# Antibody swaps against dihydroneopterin aldolase

Target, dihydroneopterin aldolase from Rhodocyclales: MNQIFIENIRAQAQVGIYPEELTVSQPVVLSLWLGIHGRAARSDRIEDTIDYAVLVARVRSALSKRRFGLLEHLAEHLTGLIFDEFRPLSVELSVHKPDVLPEVGRVGVMIARELEQHISTARAPRYETA

Starting antibody Fv (VH and VL, each numbered sequentially): VH: QVQLQESGPGLVKPSETLSLTCTVSGFSVDDYVWHWVRQAPGKGLEWLGVIKFDGSTNYNTPFTSRLTISVDTSKNQFSLKLSSVTAADTAVYYCARSYYYGLDHWGQGTLVTVSS VL: EIVLTQSPDFQSVTPKEKVTITCRASQSVGKLLHWYQQKPDQSPKLLIKHASTLESGIPSRFSGSGSGTDFTLTINSLEAEDAATYYCQQTYRYPYTFGQGTKLEIK

Modelled complex:
Amino acid sequence: MNQIFIENIRAQAQVGIYPEELTVSQPVVLSLWLGIHGRAARSDRIEDTIDYAVLVARVRSALSKRRFGLLEHLAEHLTGLIFDEFRPLSVELSVHKPDVLPEVGRVGVMIARELEQHISTARAPRYETA
Amino acid sequence: QVQLQESGPGLVKPSETLSLTCTVSGFSVDDYVWHWVRQAPGKGLEWLGVIKFDGSTNYNTPFTSRLTISVDTSKNQFSLKLSSVTAADTAVYYCARSYYYGLDHWGQGTLVTVSS
Amino acid sequence: EIVLTQSPDFQSVTPKEKVTITCRASQSVGKLLHWYQQKPDQSPKLLIKHASTLESGIPSRFSGSGSGTDFTLTINSLEAEDAATYYCQQTYRYPYTFGQGTKLEIK
């Protein structure tokens, strides 16, 4: 299983449960690792891979449309949207708030989800199994 | 809090186009993946197709030449058009939202009868 | 196209008993199999997604298991309100497909 990755997507999000957070957007930094079928590297077909420019735009759009209480919920929401809309084999996502606490570098969440673990290779082109 | 509501004519003549609209409230139509599913009287569920945030679609094989699914973000709606209908297209039509692959919100369904 | 075959097609059951419904896929769908309940004259309702994850608000007497080609929906201690038709659905690849349904009736 190959991965496409996009590190350090900078975005603004309305996130937090504390009173000072309820009315403001704040910076968040996201990174994504998406599992794709090995066929994309051999087939050179767009349907076997993910357009990461579209993905980044979608992530920013999703963050702009609603408020989140917890970073954990933000991460889970994005992961679900990414699965439905881009259909990767797996999603690893990190999101953090830079400089959110005194003398703490960053505070964040990492999640990993894999919903398709056993894909038959008998249907893949022979050159993909070499 | 979240509702999907199908609307459209309940009676359509053979060879004409069946046209339905799903009105979404509670969340944005351009934020999720949207489906049409139908059920002929006394029969099981049949998936018709899906539209994504970017307007891209996938249709069930028998419908690829007759089905169009579209979205109108200004009205928070998505729509189905099925051309050249016959009596076999008589069914209850459902709109639905998927999230994390599950169809977690469904409309009430609307019966469309194809009859001369 | 991936065909889902449910068993049984119909079952008449006594309240408080355990019910098992199976769904077999014509090829592997991983864990991308979901279960829906449809009561008479109502819309389908998601019960279980990803083979075994119980949807929020669904009673714990419902459970799901399986992966690949063989899946099971289990209702422990059946209640009268569980009289319905149950469908499995795969979302592994387009076109998405449903099983033919399993109708449960209460004796």

All structures and outcomes here come from computation, and none from experiment.

## 1. VH S98L

What happens when S98L puts leucine in place of a small serine in CDR-H3?

Prediction: The mutant is predicted to bind worse than its parent, the starting design. VH Ser98 only grazes target Asp84, whereas leucine rests against it, and VH Asp31 loses its salt bridge to target Arg58. A bulkier, nonpolar group probably sits poorly beside the carboxylate. Serine stays.

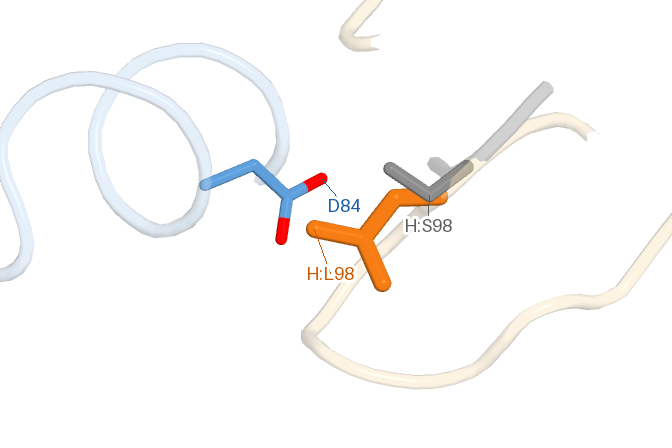
VH S98L beside target Asp84, with the old side chain gray, the new one orange and the target's residues blue. The close-ups each come from a single predicted structure, whose polar contacts are dashed; only those that persist from model to model count as bonds in the text.

## 2. VH D31V, F53H and S98Y

How do D31V, F53H and S98Y, one in each VH CDR, fare together?

Prediction: The combination is computed to be highly unfavorable and is dropped. In the parent, VH Asp31 pairs with target Arg58, and VH Phe53 lies against target Val54, Arg58, Glu85 and Phe86. The mutant cannot be placed reliably on the target, so its contacts are unknown, and no single swap can be blamed.

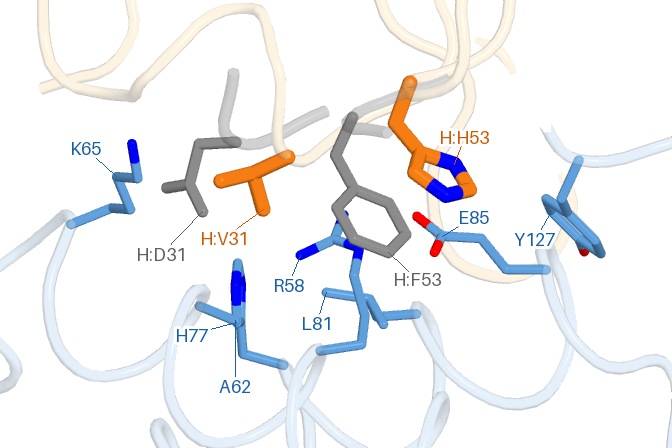
VH D31V and F53H with target residues including Arg58, Lys65 and Glu85.

## 3. VH V33T

What does V33T do by exchanging a methyl group for a hydroxyl in CDR-H1?

Prediction: The swap is predicted to improve binding, and this mutant becomes the parent. VH Val33 touched target Asp84 and Glu85. Threonine keeps the Glu85 contact, while VH Ser98 gains a hydrogen bond to Asp84. Less hydrophobic bulk may suit this acidic patch.

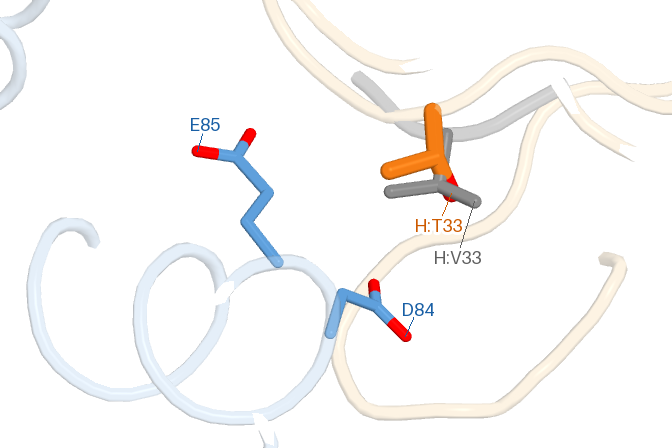
VH V33T beside target Asp84 and Glu85.

## 4. VH D54K

What follows when D54K reverses a charge in CDR-H2?

Prediction: The mutant is superior by the score, so the lysine is carried forward. VH Asp54 had no stable contact, and lysine merely brushes target Ala57. Its neighbor VH Phe53 gains packing against target Ala57 and Ser61, while VH Thr33, Lys52 and Phe53 each lose a contact with target Glu85. No new salt bridge appears, so the benefit may come indirectly from the loop settling differently.

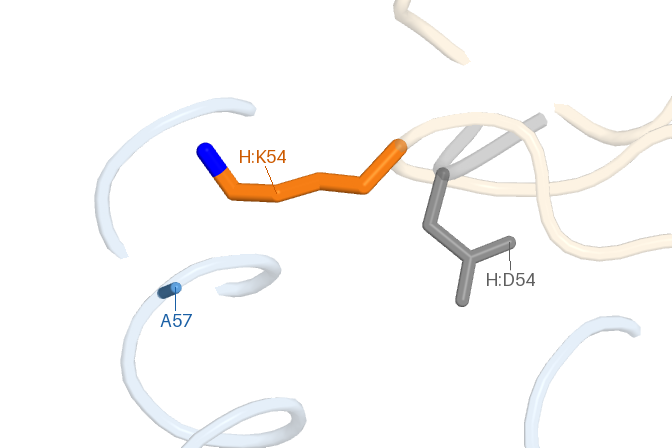
VH D54K beside target Ala57.

## 5. VH Y32G

How does the design respond when Y32G removes a CDR-H1 side chain?

Prediction: The predicted effect is strongly negative, and tyrosine stays. The ring of VH Tyr32 lies against target His77 and Leu81, whereas glycine only skims target Arg58 and Glu85. VH Asp30 and Phe53 also lose backbone hydrogen bonds, although VH Thr33 gains a bond to Glu85. The ring probably both covers the helix surface and steadies its own loop.

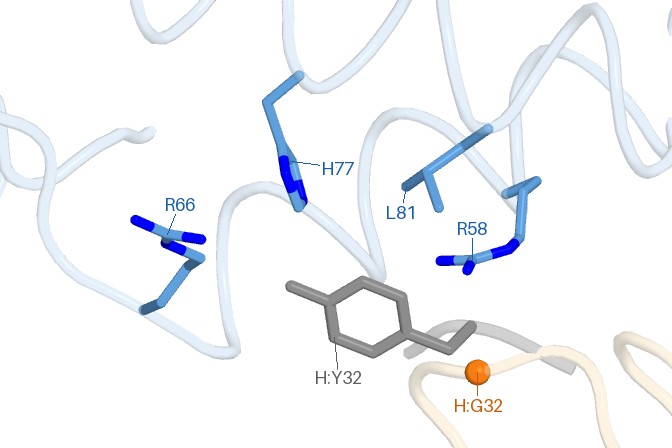
VH Y32G with target Arg58, Arg66, His77 and Leu81.

## 6. VH Y99K

What comes of Y99K, which trades a CDR-H3 ring for a flexible, charged chain?

Prediction: This mutant is predicted to bind far worse and is set aside. VH Tyr99 covers target His77, Gly80 and Leu81, bonds to the backbone of target Glu76, and reaches target Asp84 through its own backbone. The lysine mutant yields no trustworthy arrangement, but a slender chain plausibly cannot replace the broad ring.

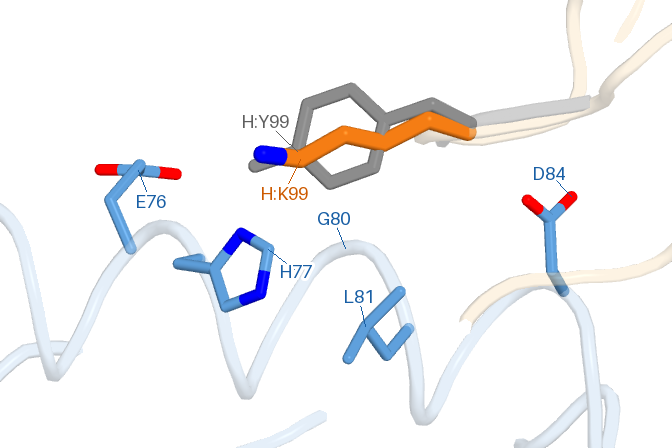
VH Y99K overlaid on the parent's pose, with target Glu76, His77, Gly80, Leu81 and Asp84.

## 7. VH Y100K

How does lysine fare one position along, in Y100K?

Prediction: The swap is predicted to impair binding severely, so tyrosine remains. VH Tyr100 hydrogen-bonds to target Glu76 and spreads across target Thr79, Gly80, Phe83 and Leu115. The mutant's placement is too uncertain to read contacts from. That largely nonpolar surface likely suits a ring more than a charge, despite the acids nearby.

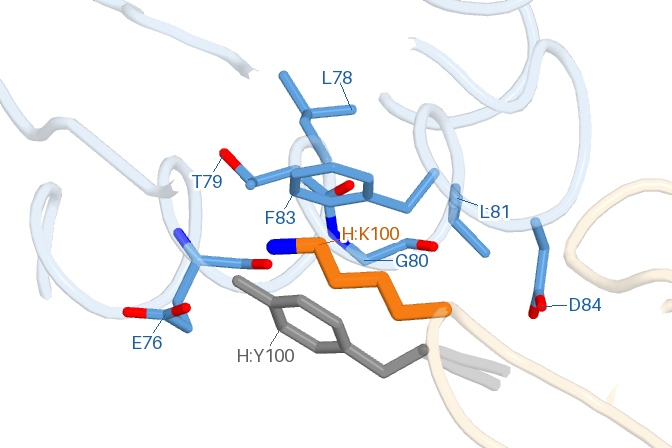
VH Y100K overlaid on the parent's pose, with target residues including Glu76, Thr79, Gly80 and Phe83.

## 8. VH Y101V

What is the effect of Y101V, which puts a short, branched side chain in CDR-H3?

Prediction: By the score, the mutant is inferior, and it is not kept. Valine still touches target Phe83 and Leu115, and its backbone still bonds to target Asp84. It lacks the tyrosine's hydrogen bond to the Phe83 backbone and its packing against target Arg87, which suggests that reach and a polar tip matter here.

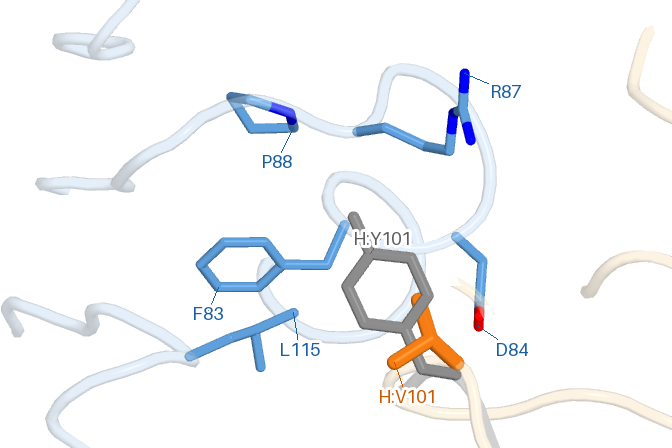
VH Y101V with target Phe83, Asp84, Arg87, Pro88 and Leu115.

## 9. VH F27E and Y99W, VL Y92N

What happens when VH F27E and Y99W are combined with VL Y92N?

Prediction: The set is computed to be favorable, and all three swaps enter the parent.

VH Phe27 had no lasting contact, but glutamate forms a salt bridge with target Arg66, which also gains a hydrogen bond from VH Tyr32. VH Trp99 keeps a ring over target His77 and Gly80, packs against Glu76 instead of Leu81, and bonds to the backbone of His77 instead of Glu76. VL Asn92 retains the backbone bond to target Arg87 and trades the tyrosine's contact with target Glu116 for packing and a hydrogen bond at target His118. Any of these could contribute, and their shares cannot be separated.

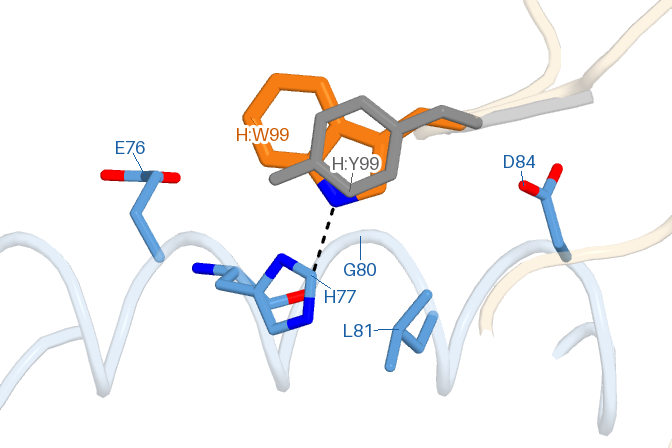
VH Y99W with target Glu76, His77, Gly80, Leu81 and Asp84.

## 10. VH E27F, Y32H and Y101L

How does the reversion E27F fare alongside Y32H and Y101L?

Prediction: Much worse binding is predicted, and the parent stands. VH Phe27 cannot form the salt bridge to target Arg66. VH His32 still touches target Leu81 but loses the tyrosine's contacts with Arg66 and His77. VH Leu101 lacks the hydrogen bond to the target's Phe83 backbone. The salt bridge from VH Asp31 to target Arg58 also disappears, so the cost may be spread over several sites.

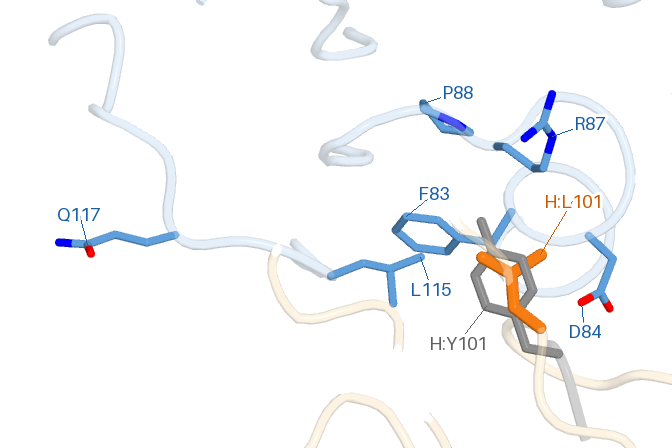
VH Y101L with target residues including Phe83, Asp84, Arg87 and Leu115.

## 11. VH Y101L

What does Y101L do alone?

Prediction: Its predicted effect is negative, and tyrosine is retained. Leucine keeps the backbone bond to target Asp84 and touches target Leu115, but loses Phe83 and Arg87. Neighboring VH Trp99 and Tyr100 each lose a hydrogen bond too. The decline is milder than in mutant 10, suggesting that one or both of the other swaps added to that loss.

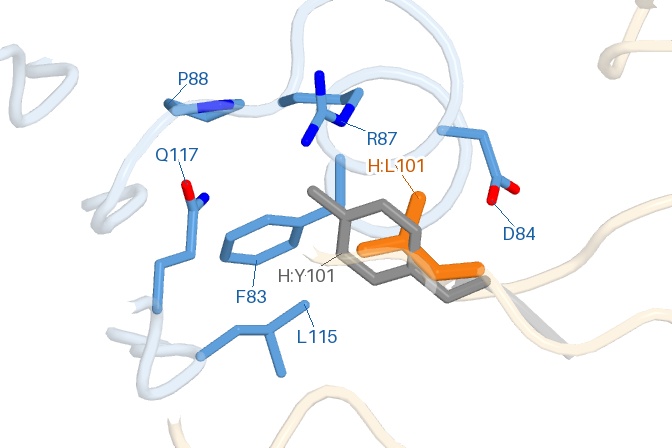
VH Y101L with target Phe83, Asp84, Arg87, Pro88, Leu115 and Gln117.

## 12. VH S98R

What results when S98R brings a long, positively charged side chain into CDR-H3?

Prediction: The swap is computed to be very unfavorable and is discarded. VH Ser98 hydrogen-bonds to target Asp84. Arginine might seem a natural partner for that acid, yet no dependable complex emerges. Taken with the leucine result, this suggests that the position has room only for a small residue.

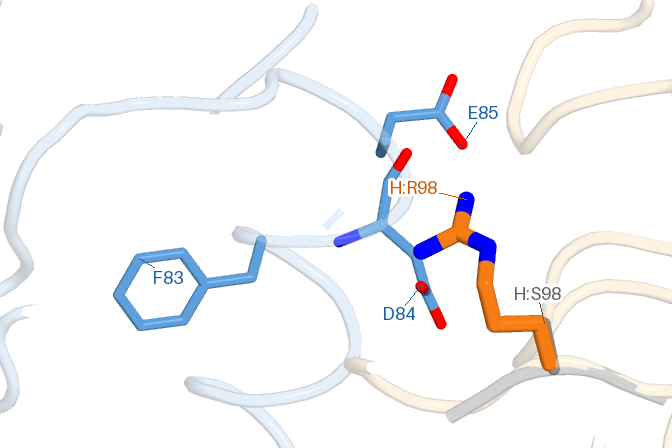
VH S98R overlaid on the parent's pose, with target Phe83, Asp84 and Glu85.

## 13. VH Y101V

How does Y101V fare now that the parent carries the swaps of mutant 9?

Prediction: It is again predicted to impair binding, and the parent is unchanged. Valine holds on to target Asp84 and Leu115 but gives up Phe83 and Arg87, while VH Trp99 loses its bond to the target's His77 backbone. Neither aliphatic replacement can hydrogen-bond through its side chain, a likely shared weakness.

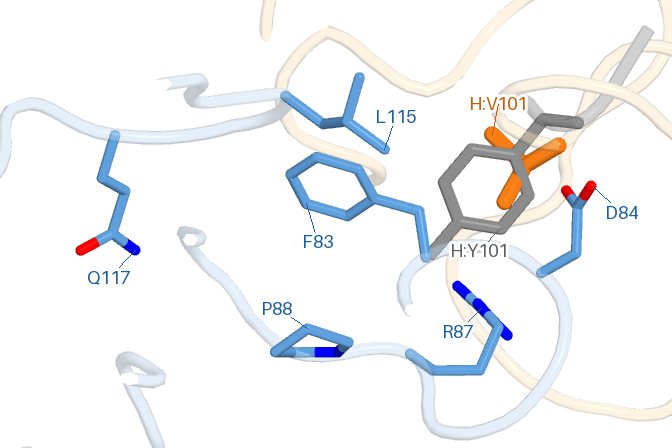
VH Y101V with target residues including Phe83, Arg87, Leu115 and Gln117.

## 14. VH T33A

What happens when T33A trims the CDR-H1 threonine to alanine?

Prediction: The predicted effect is roughly neutral, so threonine stays. VH Thr33 rests against target Asp84, whereas alanine scarcely reaches Asp84 or Glu85. Elsewhere, VH Asp31 gains a hydrogen bond to target His77. The hydroxyl seems dispensable, so the earlier gain may have come from removing valine's nonpolar bulk.

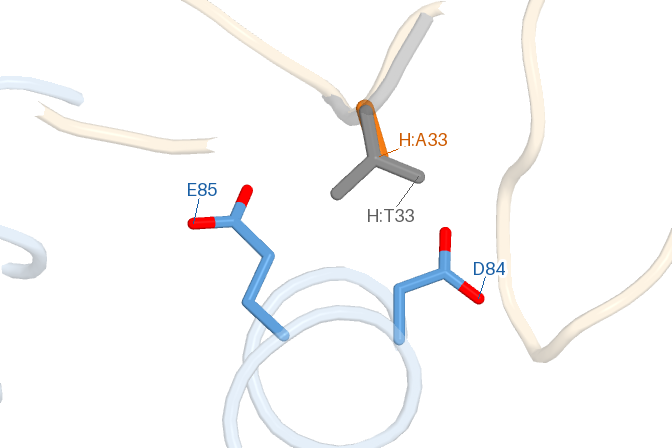
VH T33A beside target Asp84 and Glu85.

## 15. VH W99R

How does W99R, with arginine in place of the CDR-H3 tryptophan, compare with the parent?

Prediction: It is inferior by the score, and tryptophan stays. Arginine hydrogen-bonds to the backbones of target Glu76 and His77, but the ring's packing over Glu76, His77 and Gly80 is gone, as is the backbone bond to target Asp84. As with lysine earlier, a flexible cation appears to be a poor substitute for an aromatic face.

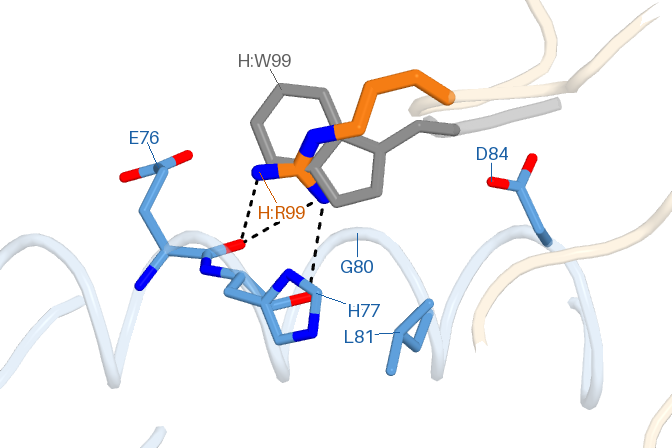
VH W99R with target Glu76, His77, Gly80, Leu81 and Asp84.

## 16. VH D30L

What does D30L do by replacing a CDR-H1 acid with leucine?

Prediction: Binding is predicted to be about the same, and the parent keeps aspartate. The salt bridge to target Lys65 disappears, but leucine still lies against that lysine and preserves the backbone bond to target Arg58. The charge pair apparently adds little, perhaps because water competes for it.

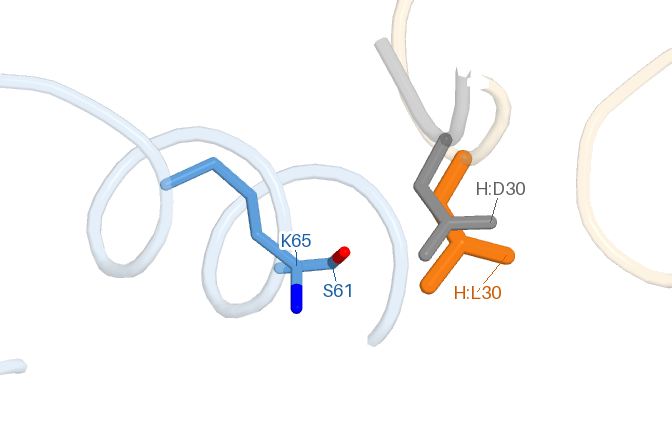
VH D30L beside target Ser61 and Lys65.

## 17. VH D31L, T33S and F53H

What is the joint effect of D31L, T33S and F53H?

Prediction: The mutant is far inferior by the score and is not adopted. VH Leu31 touches target Ala62, Lys65 and Arg66 but has only a backbone bond to Arg58 in place of the salt bridge. VH Ser33 hardly meets target Asp84. VH His53 keeps target Arg58 while losing Ala57, Ser61 and Glu85. Mutant 2 also removed Asp31 and Phe53, which casts suspicion on those swaps, though neither is tested alone.

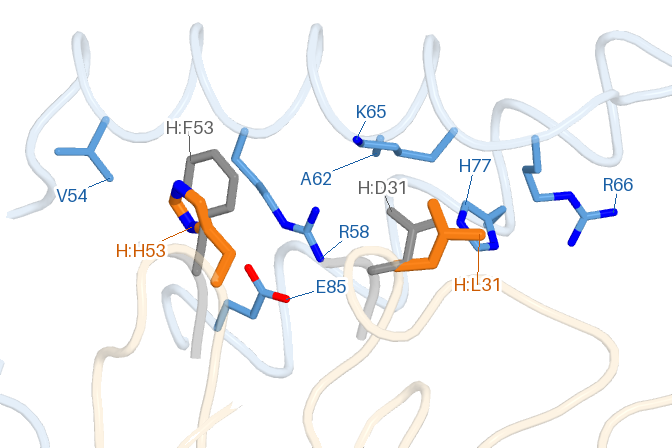
VH D31L and F53H with target residues including Arg58, Ala62, Lys65, Arg66 and Glu85.

## The final design and what the target wants

The best design is mutant 9, carrying VH F27E, V33T, D54K and Y99W with VL Y92N. It is predicted to bind far better than the starting design, and its interface is modelled with confidence.

Final sequence: VH: QVQLQESGPGLVKPSETLSLTCTVSGESVDDYTWHWVRQAPGKGLEWLGVIKFKGSTNYNTPFTSRLTISVDTSKNQFSLKLSSVTAADTAVYYCARSWYYGLDHWGQGTLVTVSS VL: EIVLTQSPDFQSVTPKEKVTITCRASQSVGKLLHWYQQKPDQSPKLLIKHASTLESGIPSRFSGSGSGTDFTLTINSLEAEDAATYYCQQTNRYPYTFGQGTKLEIK

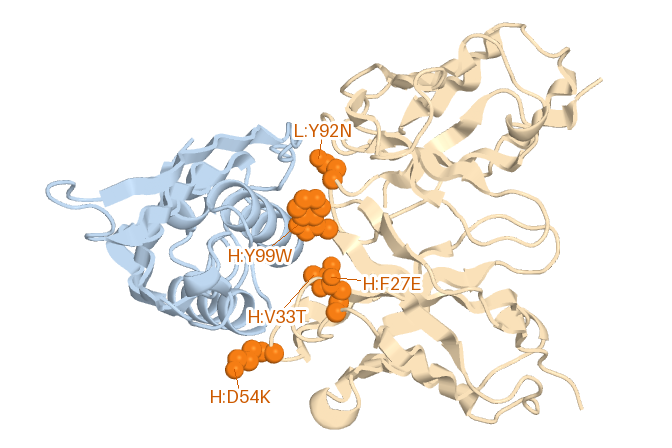
The final complex, with the target pale blue, the binder pale orange and side chains that differ from the start as orange spheres.

The predictions favor an aromatic CDR-H3 lying along the target helix from Glu76 to Asp84 and reaching Leu115. That means tryptophan or tyrosine at VH 99 and tyrosines at VH 100 and 101, with their backbones bonded to target Asp84. VH Tyr32 extends this cover over target His77 and Leu81. Beside target Asp84 and Glu85, small residues are preferred: serine at VH 98 and threonine or alanine at VH 33.

Around this core, lysine is favored over aspartate at VH 54, while VH 30 accepts aspartate or leucine. Evidence from combined swaps alone supports acids at VH 27 and 31 facing target Arg66 and Arg58, phenylalanine at VH 53, and asparagine at VL 92 near target His118.

The predictions argue against bulk at VH 98, glycine at VH 32, aliphatic residues at VH 101, and trading the rings at VH 99 or 100 for positive charges, even with target acids close by.